# Mutating a nanobody against a bacterial SET domain protein

The starting design was a nanobody (VHH) directed at a bacterial SET domain-containing protein, and it had no reliably modelled position on that target. All structures and outcomes here were computed, and none was measured in an assay.

Target: MLLIKTYIDKSPIHGIGVFASEFIKKGTVIWEFNPLVDIILTPDQFKELPEVMQEFAEYISIPYPYGADNYCLSLDNGQYMNHSFDPNMGPCPERGVVDIALRDIPKGAEVMVDYSVEDHRTDWAELFKE

Starting nanobody: EVQLVESGGGLVQAGGSLRLSCVASGINISNHDLAWYRQPPGNERDWVATIIKEVPIYADSVKGRFTVSRDNAKNTLYLQMNSLEPEDTATYYCWDYNTRIWGQGTLVTVSS

Folding the sequences together gives this model.
Amino acid sequence: MLLIKTYIDKSPIHGIGVFASEFIKKGTVIWEFNPLVDIILTPDQFKELPEVMQEFAEYISIPYPYGADNYCLSLDNGQYMNHSFDPNMGPCPERGVVDIALRDIPKGAEVMVDYSVEDHRTDWAELFKE
Amino acid sequence: EVQLVESGGGLVQAGGSLRLSCVASGINISNHDLAWYRQPPGNERDWVATIIKEVPIYADSVKGRFTVSRDNAKNTLYLQMNSLEPEDTATYYCWDYNTRIWGQGTLVTVSS
Repeated sequence: MLLIKTYIDKSPIHGIGVFASEFIKKGTVIWEFNPLVDIILTPDQFKELPEVMQEFAEYISIPYPYGADNYCLSLDNGQYMNHSFDPNMGPCPERGVVDIALRDIPKGAEVMVDYSVEDHRTDWAELFKE
Repeated sequence: EVQLVESGGGLVQAGGSLRLSCVASGINISNHDLAWYRQPPGNERDWVATIIKEVPIYADSVKGRFTVSRDNAKNTLYLQMNSLEPEDTATYYCWDYNTRIWGQGTLVTVSS
């Protein structure tokens, strides 16, 4: 679940992106799992979905926690967040299961995560061929 | 210094019950996502159950028979195993998704 004010807009990187609606100080908690907003589908639950919904779930989900064999679907702007190998948000091992601002994020800046450290299912090299 | 130690395994007859414990030391697991895995003899490690904060999730093969829980005051993860079957024979491991650490395992043998 995103814990900061964001908006979605056209991204210069890829498709739709997530942008900060306000200044975000380094160390601010940006994301934390919440079962009211972040839905976990097991492999068996996924297989019970209609094919169109399986395609959607694969497209927008990440495994949660990292390395799990599941599909985490977020009911917020987090589903539109773009990948970067130089992200401005990421994990904080000292705080457990939260993502923090890795640096100050100006108002209007795109918020980005390194999916290579958050999603083990996706071939990110293949994704970036586009 | 960070360790996960499983206990409570043993020999049990089919239809019996066991309770496994995984005690964490060197970390506080109250904010961690945790799992039980099992490795049957001569096979790969299979997922059994995960607890994400307070939300348990189960593999179909154990759903309704096994219950995962935690006691944060004791820094301990539990697996209650009921209606045990010979196919449940395995070494059971606890796993911490946050630190990516395995326990040493505890052997469960279910005799027919």

Residues are numbered sequentially along each chain, not by an antibody scheme, and belong to the nanobody unless marked as the target's. Each trial was made from, and compared with, the best design so far, called the parent.

Trial 1. Y97D in CDR3 gave a predicted gain. The nanobody now settled into a defined position, although Asp97 made no steady target contact. The contacts leave the gain unexplained, but a small acidic side chain may have been easier to accommodate than a bulky ring. This variant became the parent.

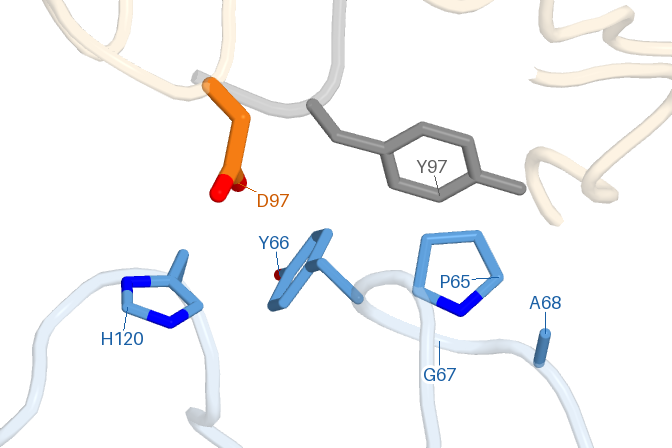
Y97D near target Pro65, Tyr66 and His120, with the old side chain gray, the new one orange and target residues blue. In every panel, a dashed line is a polar contact in that particular model; the discussion ignores those that don't recur across predictions.

Trial 2. I52K, I57F and Y58F in CDR2, with D97N, made a far poorer predicted binder with no dependable placement. Ile52 had packed against target Phe33, Tyr64 and Val97, and Ile57 against target Ile40, while Tyr58 only grazed target Thr42. Putting a charged lysine into that hydrophobic patch was plausibly costly, though no mutation was isolated.

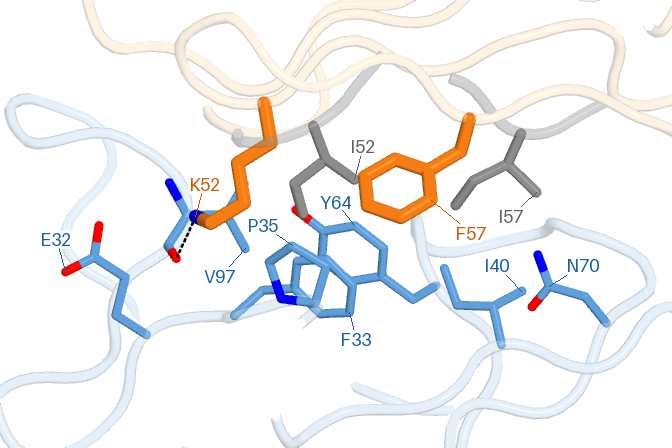
I52K and I57F with target Phe33, Ile40, Tyr64 and Val97.

Trial 3. With D33Y in CDR1 and I52L, K53L and Y58Q in CDR2, computed binding went down sharply and the placement became uncertain. Asp33 had hydrogen-bonded to target Tyr64 and packed on target Val97, and Lys53 had formed a salt bridge with target Glu32. A tyrosine at 33 may have crowded the interface, but any of the mutations could have contributed.

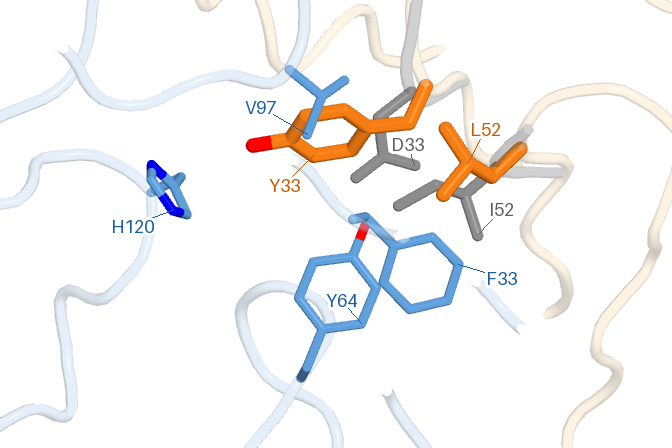
D33Y and I52L laid onto the parent's pose, with target Phe33, Tyr64 and Val97.

Trial 4. D97P alone caused a large predicted loss and left no reliable binding position. Asp97 had no steady contact to lose, so the cause may lie within CDR3: proline restricts the backbone and lacks an amide hydrogen.

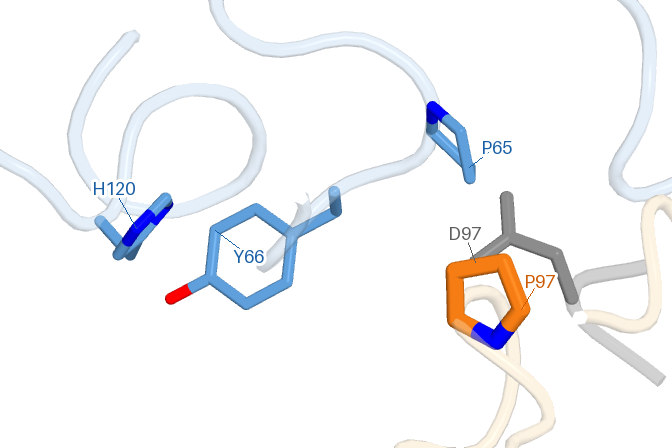
D97P near target Pro65, Tyr66 and His120.

Trial 5. I52F made the modelled interaction weaker. The ring kept target Phe33 and Tyr64 and reached Ile40 and Pro65, but lost Val97. Thr50 and Asp97 gained packing, while Lys53 no longer packed on target Glu32, nor Val55 on target Pro35. The larger side chain seems to have shifted CDR2 into a less favorable fit.

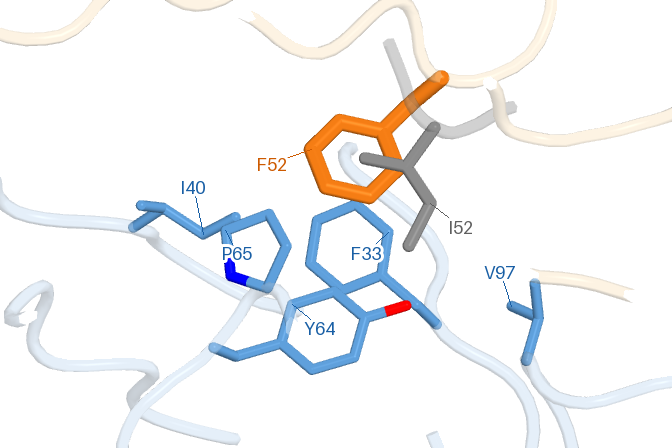
I52F among target Phe33, Ile40, Tyr64, Pro65 and Val97.

Trial 6. I52M was expected to reduce affinity. Methionine held target Phe33 and Tyr64 but traded target Val97 for Ile40. New packing of Thr50 and Ile57 on target Pro65, and of Trp95 on target Tyr66, did not compensate. Since phenylalanine and methionine are both hydrophobic, this site probably favors isoleucine's compact, branched shape.

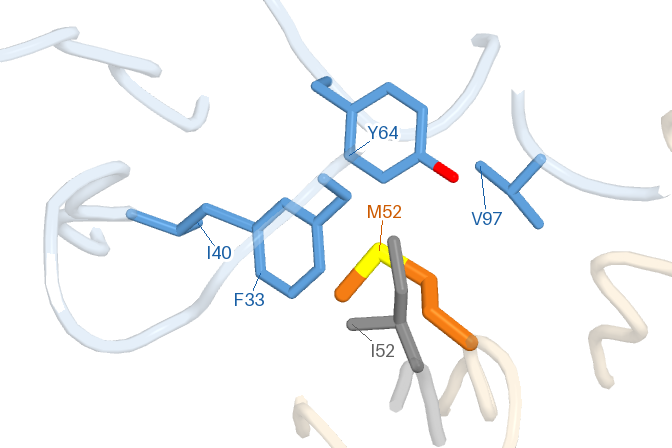
I52M among target Phe33, Ile40, Tyr64 and Val97.

Trial 7. Combining H32L, T50W, I57W and R100Y weakened the modelled interaction greatly, leaving the nanobody without a settled position. His32 had only brushed target Val97, Thr50 lay lightly against target Tyr64 and Pro65, Ile57 packed on target Ile40, and Arg100 had no steady partner. The tryptophans may have been too large for the CDR2 face, though neither was tested alone.

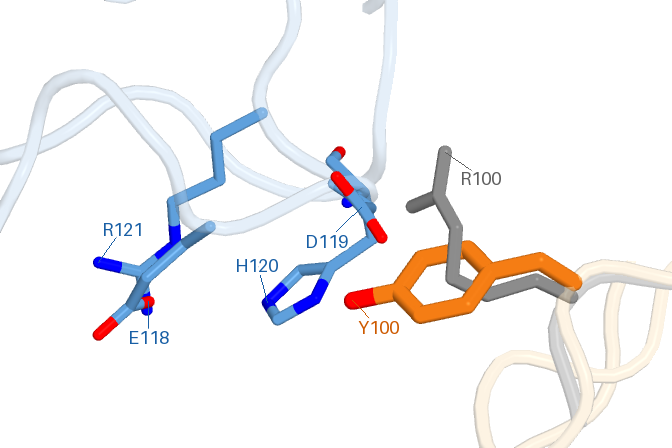
R100Y laid onto the parent's pose, near target Glu118, Asp119, His120 and Arg121.

Trial 8. R100K in CDR3 left computed binding essentially unchanged. Lysine kept the positive charge and, like arginine, made no lasting target contact. The parent retained Arg100.

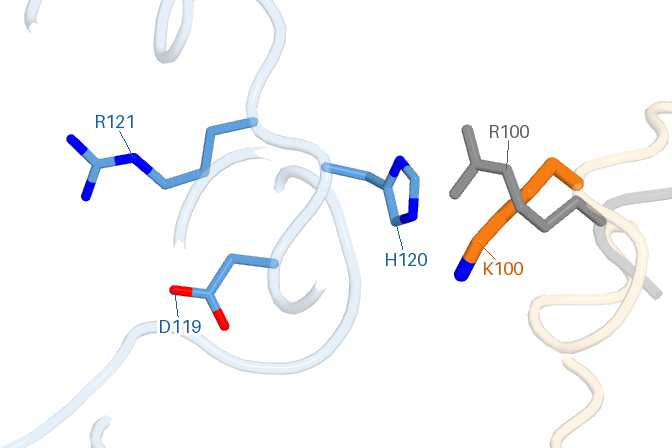
R100K near target Asp119, His120 and Arg121.

Trial 9. R100H made about as good a predicted binder as the parent, and was not kept. The shorter, mostly neutral histidine also found no steady partner, suggesting that charge mattered little here.

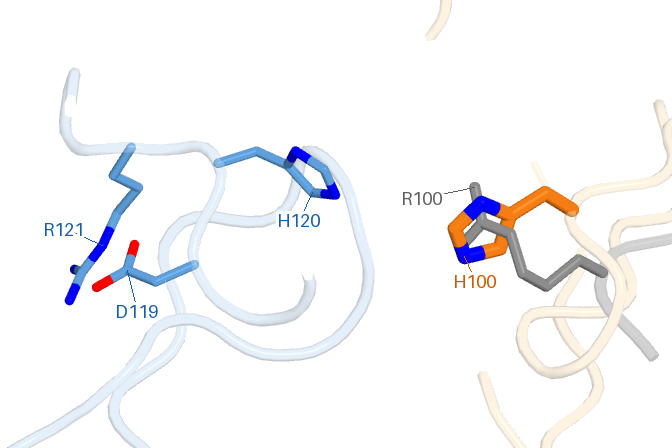
R100H near target Asp119, His120 and Arg121.

Trial 10. R100Y on its own brought no clear predicted change and was set aside. Tyrosine did not engage the target steadily either. This tolerance suggests that the loss in trial 7 arose from the other mutations or their combination.

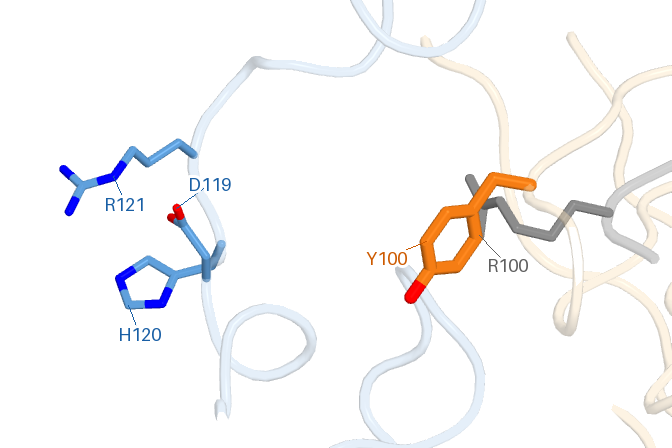
R100Y near target Asp119, His120 and Arg121.

Trial 11. N28A, S30K, K53N and D97Y together were expected to reduce affinity greatly, and no reliable placement remained. Asn28 and Ser30 in CDR1 had made no steady contacts, whereas Lys53 had packed on target Phe33 and paired with target Glu32. Restoring Tyr97 reversed the gain of trial 1 and may have been enough to explain the result.

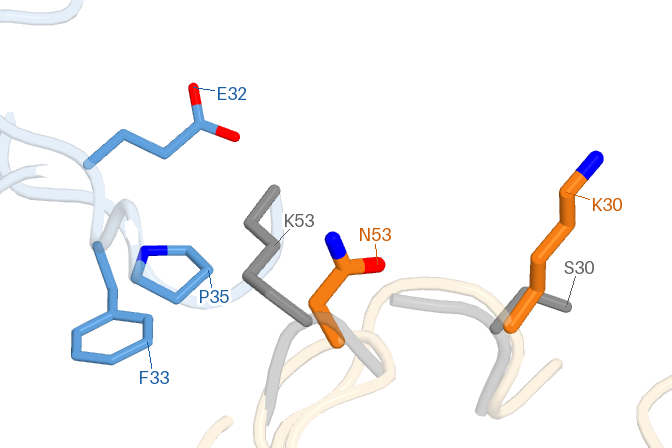
K53N and S30K laid onto the parent's pose, near target Glu32, Phe33 and Pro35.

Trial 12. With T50I, K53L, N98V and R100F, computed binding went up. Ile50 packed against target Tyr64 and Pro65, which threonine had only skimmed, as might be expected of a larger nonpolar side chain beside these rings. Leu53 gave up the salt bridge and just grazed target Phe33. Val98 exchanged asparagine's hydrogen bond to the target Gly96 backbone for packing on target Glu94 and Arg95, while Phe100 had no steady contact.

Elsewhere, Asn31 formed a backbone-to-backbone hydrogen bond with target Gly96, Trp95 packed on target Tyr66, and Asp97 hydrogen-bonded to target Tyr64. No single mutation could be credited, and all four passed into the new parent.

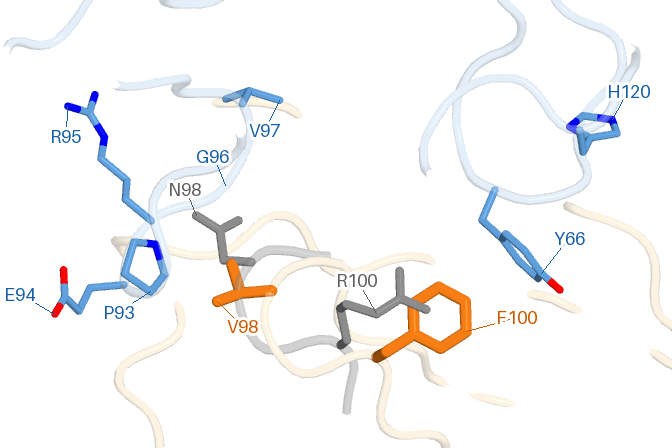
N98V and R100F with target Tyr66, Glu94, Arg95, Gly96 and His120.

Trial 13. N31S, I50P, I57D and W95F produced a much poorer predicted binder whose position was uncertain. Asn31 had bonded through its backbone, which serine could in principle also do. The other mutations altered residues packing on target Tyr64 and Pro65 (Ile50), Ile40 (Ile57) and Tyr66 (Trp95). Proline in a strand and a charge against a nonpolar residue were both plausible, unisolated causes.

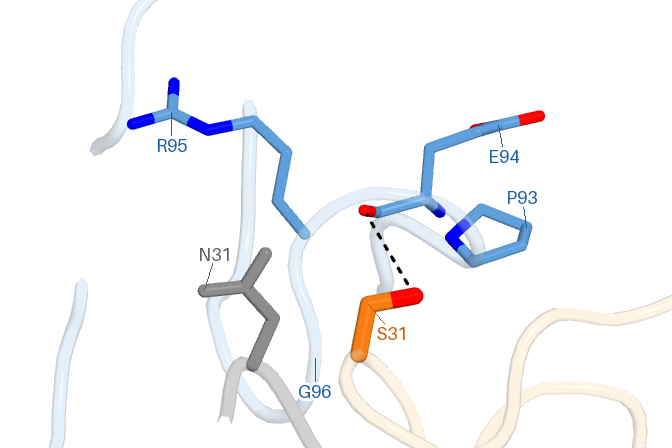
N31S near target Pro93, Glu94, Arg95 and Gly96.

Trial 14. D33A in CDR1 made the modelled interaction stronger. In this parent Asp33 packed on target Val97 but no longer hydrogen-bonded to target Tyr64, and alanine touched both only lightly. Removing a poorly paired charge from nonpolar surroundings may have helped.

The neighbors also adjusted: Asn31's backbone bond moved from target Gly96 to Val97, Val55 gained target Phe33, Val98 swapped target Glu94 for Pro93, and Ile52 lost target Val97. Ala33 was carried forward.

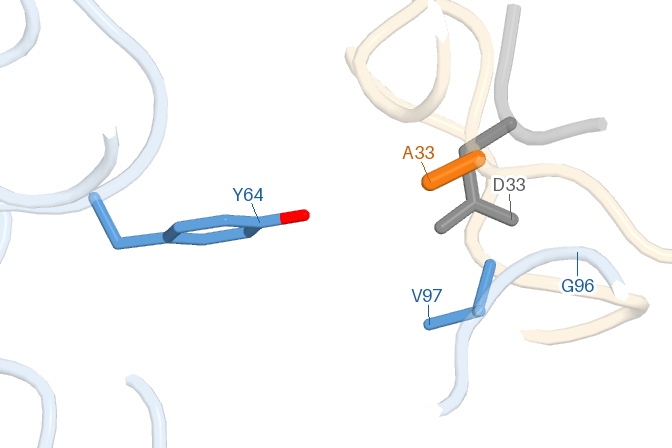
D33A beside target Tyr64, Gly96 and Val97.

Trial 15. V98I left predicted affinity about level. Isoleucine packed on target Pro93, Gly96 and Val97 just as valine had, and Ile52 and Leu53 gained contact with target Val97. The extra carbon seemed tolerated without being useful, so Val98 stayed.

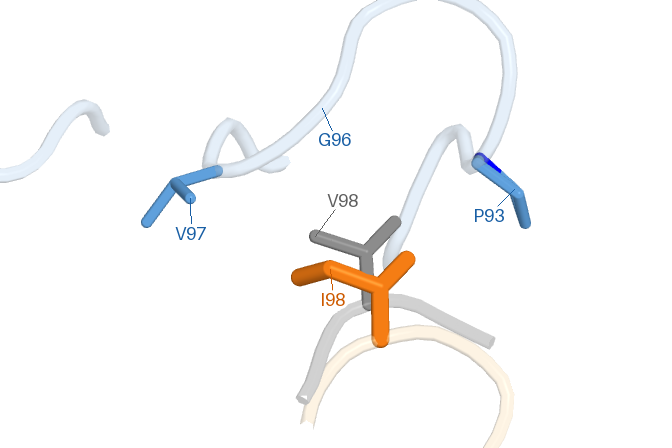
V98I against target Pro93, Gly96 and Val97.

Trial 16. I52S, W95L, D97A and V98W led to a large predicted loss, with no trustworthy placement. Ile52 had packed on target Phe33 and Tyr64, Trp95 on target Tyr66, and Val98 on the target's Pro93 loop, while Asp97 hydrogen-bonded to target Tyr64. Shrinking the first two, enlarging Val98 and removing that bond could each have contributed.

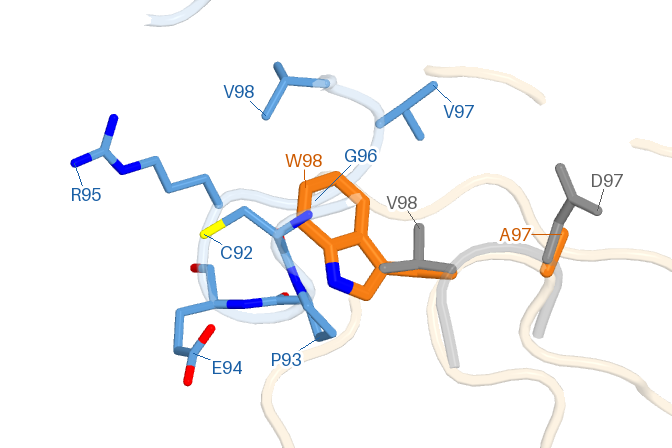
V98W and D97A laid onto the parent's pose, near target Pro93, Arg95, Gly96 and Val97.

The best design was the parent from trial 14, carrying D33A, T50I, K53L, Y97D, N98V and R100F. It was a far better predicted binder than the start, with a confidently modelled interface.

Final nanobody: EVQLVESGGGLVQAGGSLRLSCVASGINISNHALAWYRQPPGNERDWVAIIILEVPIYADSVKGRFTVSRDNAKNTLYLQMNSLEPEDTATYYCWDDVTFIWGQGTLVTVSS

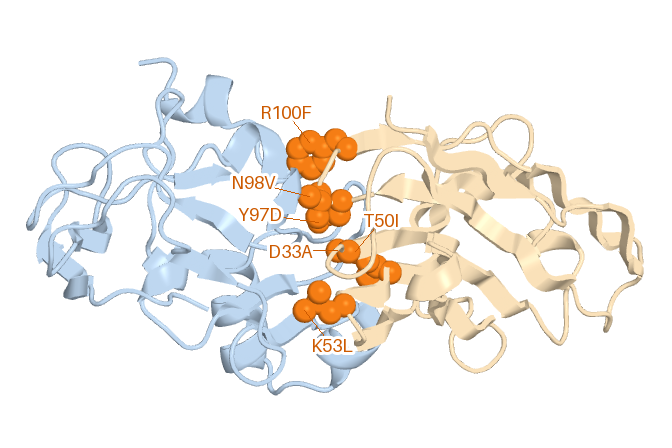
The final complex, with the target pale blue, the nanobody pale orange and side chains that differ from the start as orange spheres.

For this target, the predictions favored a largely hydrophobic face centered on target Tyr64, Pro65 and Tyr66. In CDR2, branched nonpolar side chains suited it: Ile50 on target Tyr64 and Pro65, Ile52 on target Phe33 and Tyr64, Val55 on target Phe33 and Pro35, and Ile57 on target Ile40. The aromatic Tyr37, Trp95 and Trp102 gathered around target Tyr66, and Trp47 covered target Pro65, Ala68 and Asn70. Position 98 accepted valine or isoleucine, and position 33 did better with alanine than aspartate. Position 100 was permissive, although Phe100 ended up against target Val117.

Hydrogen bonds supplemented this packing. Asp97 bonded to target Tyr64, and Asn31, His32 and Tyr37 to the target backbone at Val97, Pro93 and Tyr66, respectively. Asp60 bonded to target Thr42 and the backbone of target Asp44, despite the latter's like charge. The salt bridge to target Glu32 was dispensable.

The predictions most clearly disfavored tyrosine or proline at 97, and phenylalanine or methionine at 52. Very bulky or charged replacements in the CDR2 packing face also look unpromising, although that evidence came only from combined mutations.